# A nanobody against an Acinetobacter CdiI domain

A phenylalanine on a loop, beside a stretch of strand residues, was the most distinctive feature of the site. It belonged to the target, a CdiI immunity protein domain-containing protein from Acinetobacter. Every structure and every effect on binding described here came from computation, not experiment.

Target sequence: MGIAIIIYNKQDDIKSFYLGSFSAFFSQINGAKLENMPVFRDLIDNSNNENDFFIENIDLIKFIDEITQLLESYDSIYLSENLRLSLQDFLLFVNGKILDEYKLLIS

Starting nanobody: QVQLQESGGGLVQAGGSLRLSCAASGSDIGYNFITWYRQAPGKQREWVATMLRSGYALYASSVEGRFTLSRDNAKNTVYLQMNSLKPEDTAVYYCNLQEGNDDYWGQGTQVTVSS

Computed backbone of the complex, before any changes:
């Protein structure tokens, strides 16, 4: 069972960014102190209840900032190459987008 | 080896209905994301609908309210019920299965809606 970021705009497109298997992902989170990223942690915690969760543009902006800070920190050494690449691809996708109509969930 | 087989396309008059099927082998649809895309001649491929692993469905605004996703896990098949069809729905419809970082595509099935 794996985890992915799903971001979509009903008028445009849907994209998914694979974060790895459930066990591999949570192992990396423990190493990277991802627990200090409240928006990201809330998205993951809500997905663990078998319910999809989504946020509006305000939380999405905070989420983007938290991911950026993680990738620029020394804690990024705990992330696998595949996870780092997926997060970088997500950041590249959202760069320059008008985020008001995008929704995001973890599934 | 993952394989997808679309079926159910055809010619239909505006206002009519079709049901497309995407039968998968080599991977369990219940553990993967299943997406329908469509492409009309000379246009970019367009997202239509996505079945999430939980069974929840997301729809593009152009089809929401007219198209419905469903799945039959026993047959390893996802269905796209298309009602109130419009000439603008004319396209080749493609099924995509995403397993981790890997995408698998079917061959497509033609849907033609006459006015």

Residues were numbered sequentially along each chain, not by an antibody scheme. Each round edited the incumbent, meaning the best design so far, and was judged against it. The starting nanobody, the first incumbent, could not be placed on the target with confidence.

## The CDR loops and the edge of CDR2

Round 1 changed the binder's Leu58 to Gln, and the variant's predicted interaction lost strength against the incumbent. The edit put a polar amide in place of a hydrophobic CDR2 side chain. Neither design had a reliable pose, so no contact could explain the loss. Leu58 stayed.

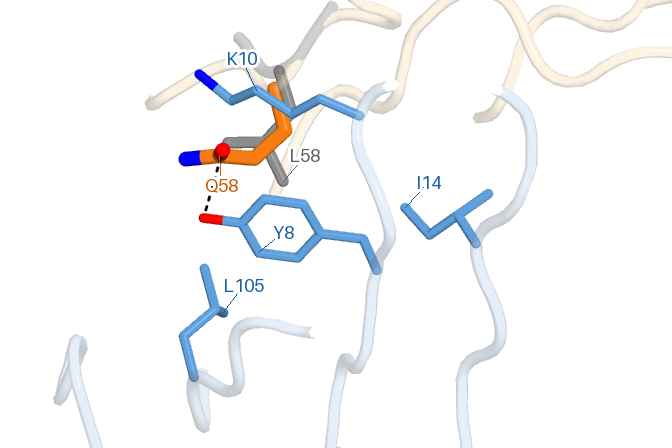
Leu58 to Gln, with the old side chain in gray, the new one in orange, and target residues Tyr8, Lys10, Ile14 and Leu105 in blue. These views use one predicted model apiece and draw its polar contacts as dashes; the text follows the consensus of the predictions, so the two can differ.

In round 2, once Tyr31 to Val and Gly100 to Asp were made in the binder, the modelled interaction was undermined. CDR1 traded an aromatic ring for a small branched side chain, while CDR3 gained a negative charge where it had had a flexible glycine. The placement remained uncertain, the effects could not be separated, and both edits were dropped.

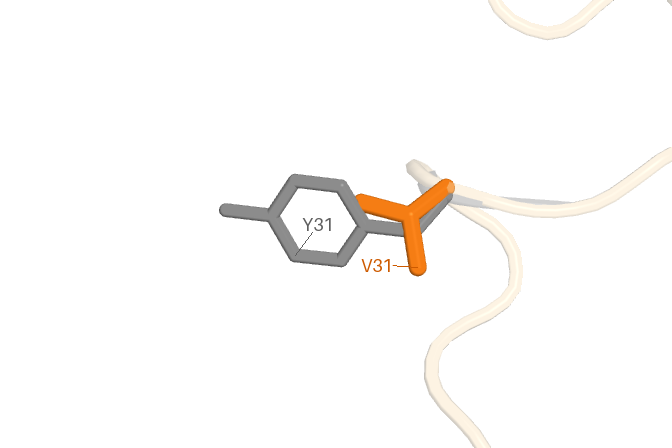
Tyr31 to Val, with the old binder laid onto the new pose and no target residue near enough to draw.

Once round 3 introduced Tyr31 to Gly and Arg53 to Pro, the predicted interaction between binder and target weakened. Glycine tends to loosen a loop and proline to constrain it, and each replaced a large side chain. Without a trustworthy pose, the cause stayed open. Neither edit was kept.

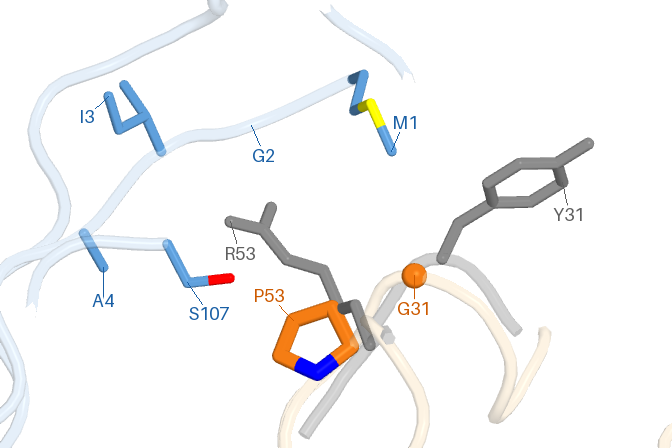
Arg53 to Pro and Tyr31 to Gly, with target residues Met1, Gly2, Ile3, Ala4 and Ser107.

The edit in round 4, the binder's Tyr59 to Val, was expected to weaken the complex. It removed a ring and a hydroxyl from the end of CDR2, but there was still no dependable interface in which to read the change. The starting design remained the incumbent.

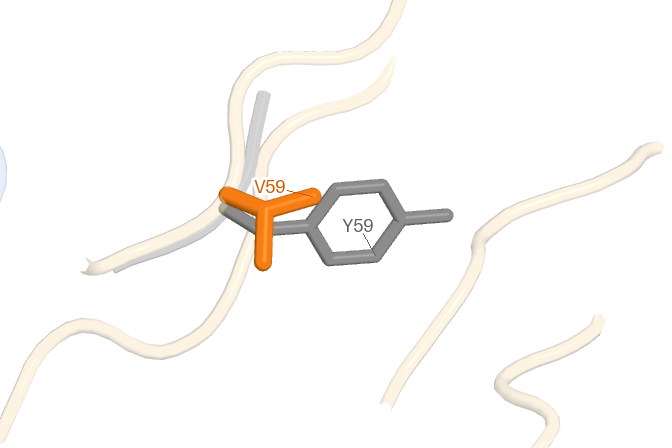
Tyr59 to Val, with no target residue close enough to be shown.

Introduced into the binder in round 5, Ser54 to His was an improvement for predicted binding. The nanobody now took a definite position, with its His54 lying against the target's Asn51 and Asp52 and hydrogen bonding to the backbone of Asn51. Histidine reaches farther than serine and combines a flat ring with polar nitrogens, which may have given CDR2 a foothold on this polar patch. The variant became the incumbent.

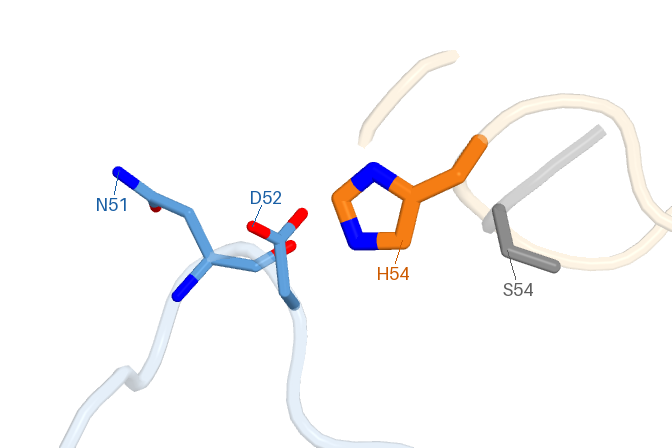
Ser54 to His, with target residues Asn51 and Asp52.

## CDR1 and CDR2 over the target's strands

Round 6 combined Thr35 to Leu with Arg53 to Gln, and what this variant did to computed binding was reduce it. In the incumbent, the binder's Thr35 had only grazed target Ile14, and its Arg53 had made a hydrogen bond to the backbone of target Gly2. The variant had no reliable pose. The shorter glutamine may have missed that backbone, or leucine may have been too bulky, but the round could not distinguish these. Both edits were discarded.

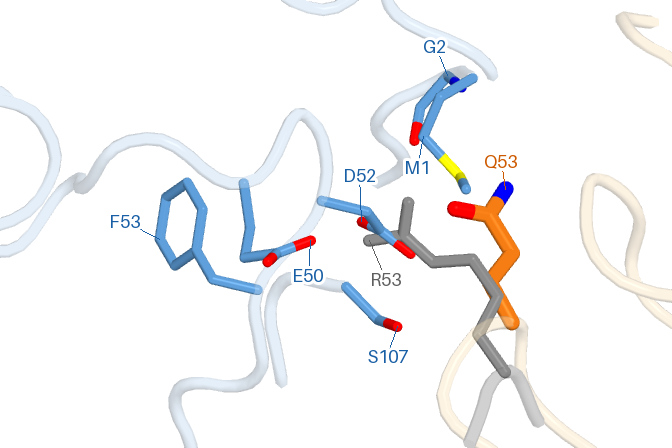
Arg53 to Gln, with target residues Met1, Gly2, Glu50, Asp52, Phe53 and Ser107.

Round 7 changed only the binder's Thr35 to Met, and the predicted interaction lost a great deal of strength against the incumbent. Threonine's light contact with target Ile14 might have looked like a gap for a longer hydrophobic side chain to fill, yet the methionine variant could no longer be placed with confidence. The position probably had little spare room, or relied on threonine's branched shape. Thr35 stayed.

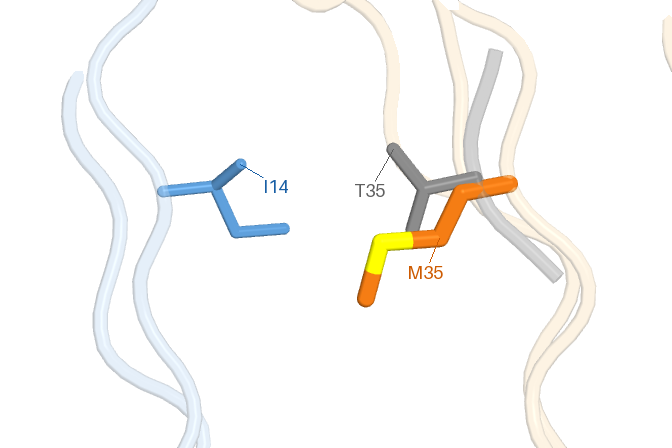
Thr35 to Met, with target residue Ile14.

In round 8, once Leu52 to Ile and Leu58 to Thr were made, the modelled interaction was severely undermined. The binder's Leu52 had rested on target Ile6 and Leu105, and its Leu58 on target Tyr8, so both had matched hydrocarbon surface on the strands. The variant lost its defined placement. Isoleucine branches nearer the backbone than leucine, and threonine is shorter and more polar, so either could have spoiled the fit. Both leucines were retained.

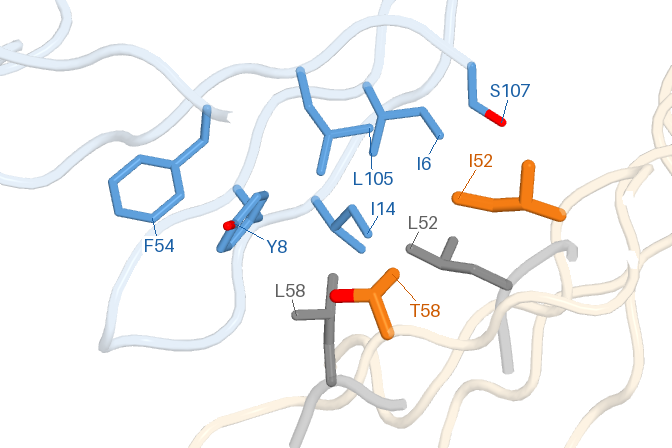
Leu52 to Ile and Leu58 to Thr, with target residues Ile6, Tyr8, Ile14, Phe54, Leu105 and Ser107.

Once round 9 introduced Tyr31 to Phe and Leu58 to Met, the predicted interaction weakened. The binder's Tyr31 had lain against target Met1, and its Leu58 against target Tyr8. Both edits were conservative, one removing a hydroxyl and the other supplying a more flexible hydrophobic chain, yet the pose became uncertain. Similar chemistry was apparently not enough at one or both positions, and the incumbent stood.

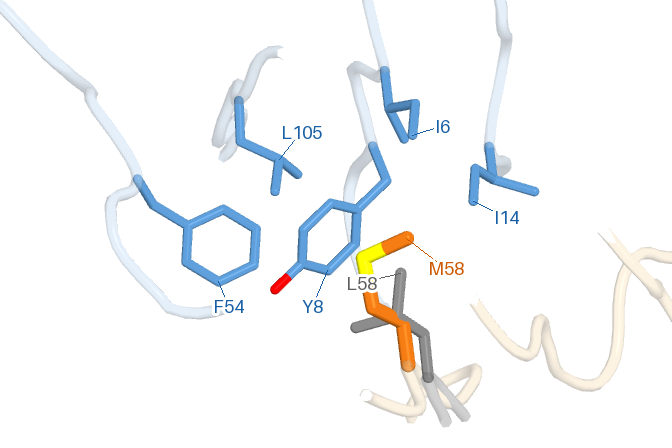
Leu58 to Met, with target residues Ile6, Tyr8, Ile14, Phe54 and Leu105.

The pair in round 10, Thr35 to Glu and Tyr56 to Phe, was expected to weaken the complex greatly. The binder's Thr35 had brushed target Ile14 and its Tyr56 had leaned on target Phe54, whereas the variant gave no dependable contacts. A charge beside a hydrophobic isoleucine was a plausible cost, consistent with the losses when other larger residues occupied position 35. The missing hydroxyl at position 56 could not be excluded, however. Neither edit was carried forward.

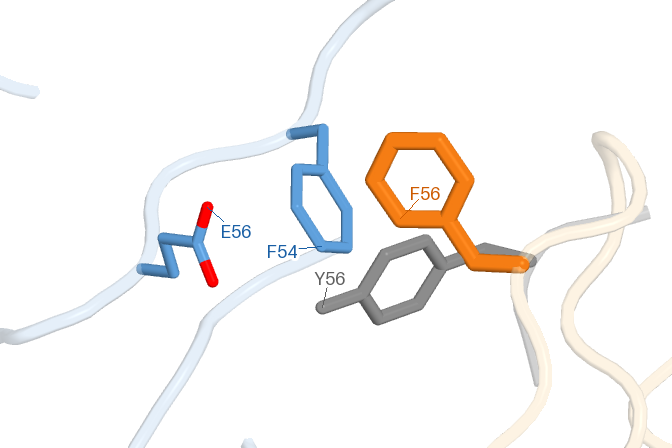
Tyr56 to Phe, with the variant laid onto the earlier design's pose and target residues Phe54 and Glu56 drawn.

Introduced alone in round 11, the binder's Leu52 to Asn was a major setback for predicted binding. Leucine had covered target Ile6 and Leu105, and with asparagine the nanobody had no convincing position. The two side chains are broadly alike in shape, which suggested that a polar amide was a poor partner for this hydrophobic patch. Leu52 stayed.

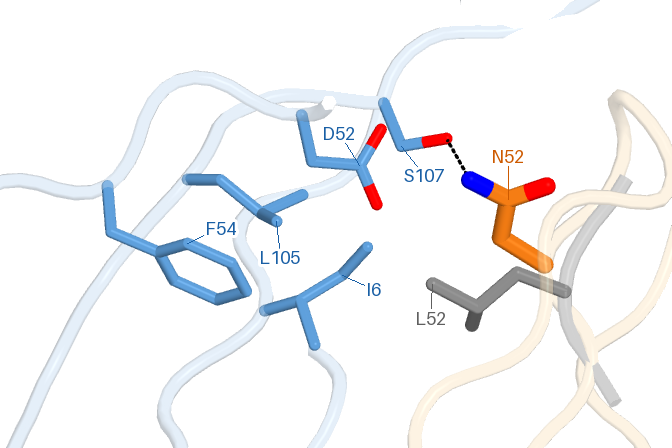
Leu52 to Asn, with target residues Ile6, Asp52, Phe54, Leu105 and Ser107.

## Around target Phe54, Tyr18 and the chain ends

Round 12 paired His54 to Asn with Asn101 to Tyr, and the variant's effect on computed binding was to improve it. The binder's residue 54 gave up its contacts with target Asn51 and Asp52 and settled against target Phe54. In CDR3, Tyr101 kept the contact that asparagine had made with target Tyr18 and also reached target Asn82, on a helix. The larger ring plausibly covered more surface, although the gain could have come from either loop. Both edits passed into the new incumbent.

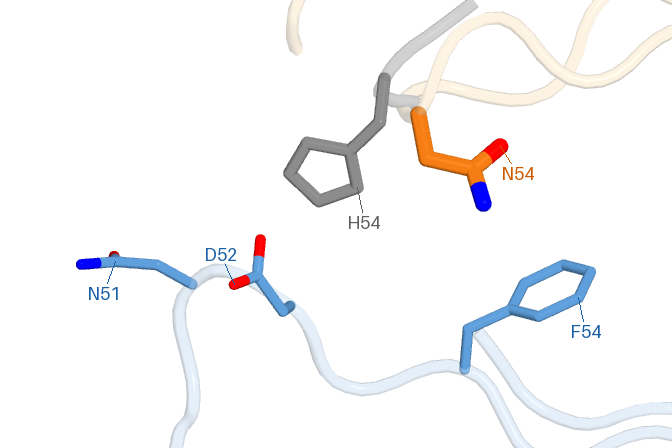
His54 to Asn in the binder, with target residues Asn51, Asp52 and Phe54.

Round 13 made Leu52 to Asp and Tyr59 to Phe, and the predicted interaction lost much of its strength against the incumbent. By then the binder's Leu52 sat against target Phe54 and Leu105, while its Tyr59 just reached target Lys10. The variant could not be positioned reliably. Burying a carboxylate among hydrophobic side chains is costly, so position 52 was the likelier cause, in line with round 11. Both edits were dropped.

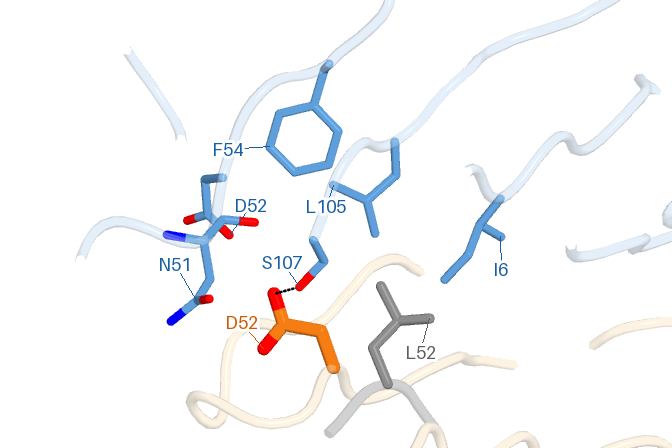
Leu52 to Asp in the binder, with target residues Ile6, Asn51, Asp52, Phe54, Leu105 and Ser107.

In round 14, once Arg53 to Asn and Tyr59 to Leu were made, the modelled interaction was badly undermined. The binder's Asn53 hydrogen bonded to target Ser107 in place of arginine's bond to the Gly2 backbone, and its Leu59 lost tyrosine's faint contact with target Lys10.

The changes spread beyond the edited positions. The binder's Phe33 gained contact with target Ser16, but its Tyr31 left target Met1, and its framework Trp47 left target Tyr8 and Lys10. This suggested that the nanobody had shifted at a cost the new hydrogen bond could not repay. The incumbent was unchanged.

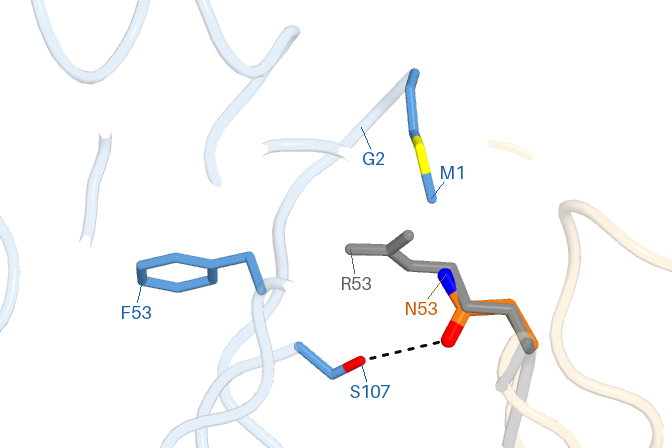
Arg53 to Asn, with target residues Met1, Gly2, Phe53 and Ser107.

## CDR1 and its neighbouring loops

Introduced into the binder in round 15, Phe33 to Ile was a large setback for predicted binding. The phenylalanine ring had lain on target Ala4 and Ile6, whereas isoleucine only skimmed those residues and Ser16. Alanine's small side chain probably left a low spot that a broad ring could fill and a shorter, branched residue could not. Since the edit came alone, hydrophobicity by itself appeared insufficient here. Phe33 was kept.

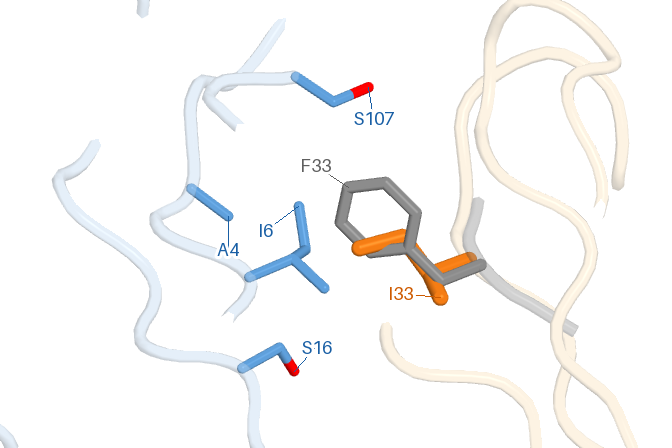
Phe33 to Ile, with target residues Ala4, Ile6, Ser16 and Ser107.

The edits in round 16, Ile34 to Val and Tyr56 to Thr, were expected to strengthen the complex. The binder's residue 34 made no lasting contact with the target in either form, and its Thr56 touched target Phe54 more lightly than tyrosine had. These contacts did not explain the gain. Smaller side chains may have let the loops settle better, but neither edit was tested alone. Both were carried forward in the new incumbent.

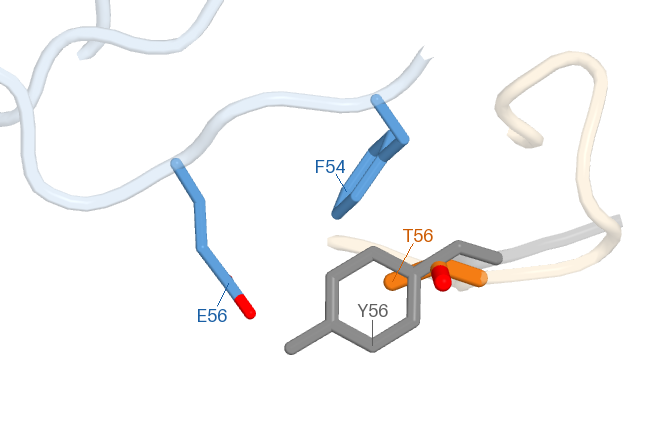
Tyr56 to Thr, with target residues Phe54 and Glu56.

Introduced together in round 17, Phe33 to Ile and Gly100 to Ser were a severe setback for computed binding. The binder's Phe33 had covered target Ala4 and Ile6, and its Gly100 had grazed target Tyr18. The variant adopted a different pose, with Ile33 against target Lys62 and Asp65 and Ser100 hydrogen bonded to target Asn36. These contacts reflected a relocated nanobody, not additions to the existing interface. Given round 15, loss of the ring probably contributed, and neither edit was kept.

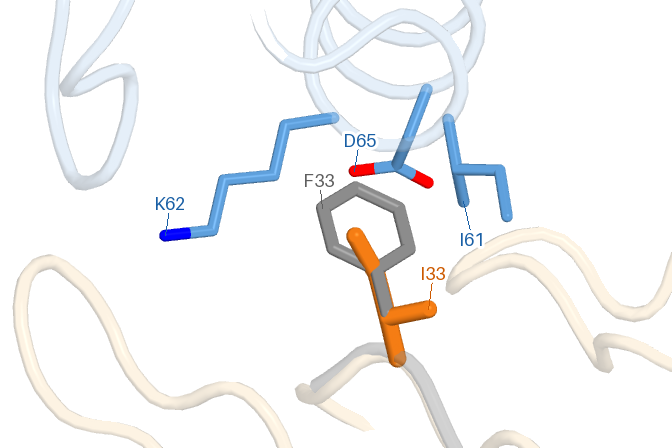
Phe33 to Ile, with the old binder laid onto the new pose and target residues Ile61, Lys62 and Asp65 drawn.

Round 18 combined Asp28 to Ile with Gly100 to Ser, and what the variant did to predicted binding was reduce it. The binder's residue 28 had no consistent target contact before or after, while its Ser100 pressed on target Tyr18 more fully than glycine had. The contacts therefore did not account for the loss. CDR3 may have needed glycine's backbone freedom, or CDR1 may have been better shaped with aspartate. The incumbent stood.

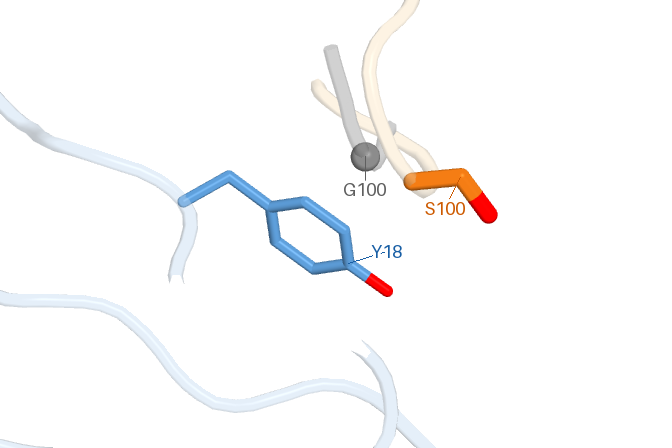
Gly100 to Ser, with target residue Tyr18.

## The whole interface

The best design was the one from round 16. It carried Ile34 to Val, Ser54 to Asn (by way of His), Tyr56 to Thr and Asn101 to Tyr. It was predicted to bind far better than the start, with moderate confidence in the modelled interface.

Final nanobody: QVQLQESGGGLVQAGGSLRLSCAASGSDIGYNFVTWYRQAPGKQREWVATMLRNGTALYASSVEGRFTLSRDNAKNTVYLQMNSLKPEDTAVYYCNLQEGYDDYWGQGTQVTVSS

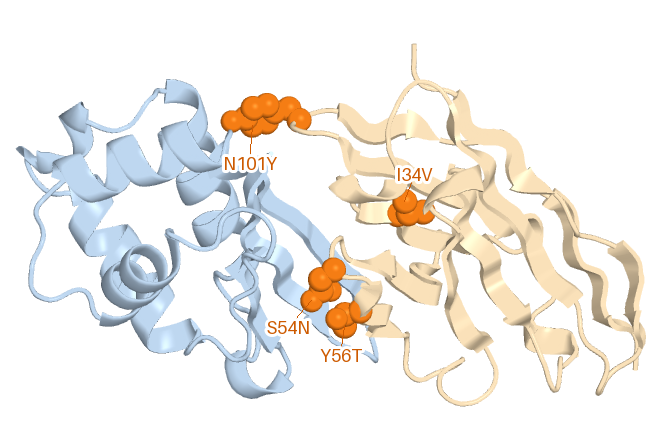
The whole final complex, with the target in pale blue, the binder in pale orange and the side chains that differ from the start as orange spheres.

The predictions favored a binder that covered the target's strands with well-fitted hydrophobic side chains. The clearest preferences were an aromatic ring at binder position 33, over target Ala4 and Ile6, and leucine at 52, against target Phe54 and Leu105. The binder's Leu58 on target Tyr8 and its Thr50 on target Ile14 extended that surface. The framework also took part, though it was never edited. Its Trp47 lay against target Tyr8, Lys10, Asp13 and Ile14, while its Ser61 hydrogen bonded to the backbone of Lys10 and its Glu64 formed a salt bridge with the same lysine.

Around that centre, the predictions favored keeping the binder's Tyr31 on target Met1 and its long Arg53, which reached the backbones of target Gly2 and Ser107. The binder's Gln98 added a hydrogen bond to target Ser16. Asparagine at 54, beside target Phe54, and tyrosine at 101, against target Tyr18 and Asn82, were favored as a pair, as were the smaller Val34 and Thr56.

On the evidence of single edits, the predictions disfavored a polar side chain at binder position 52, a long one in place of Thr35, and a shorter aliphatic one in place of Phe33. Every variant that altered the binder's Tyr31, Arg53, Leu58, Tyr59 or Gly100 also lost predicted binding, although most of those edits came in pairs and their individual costs remained uncertain.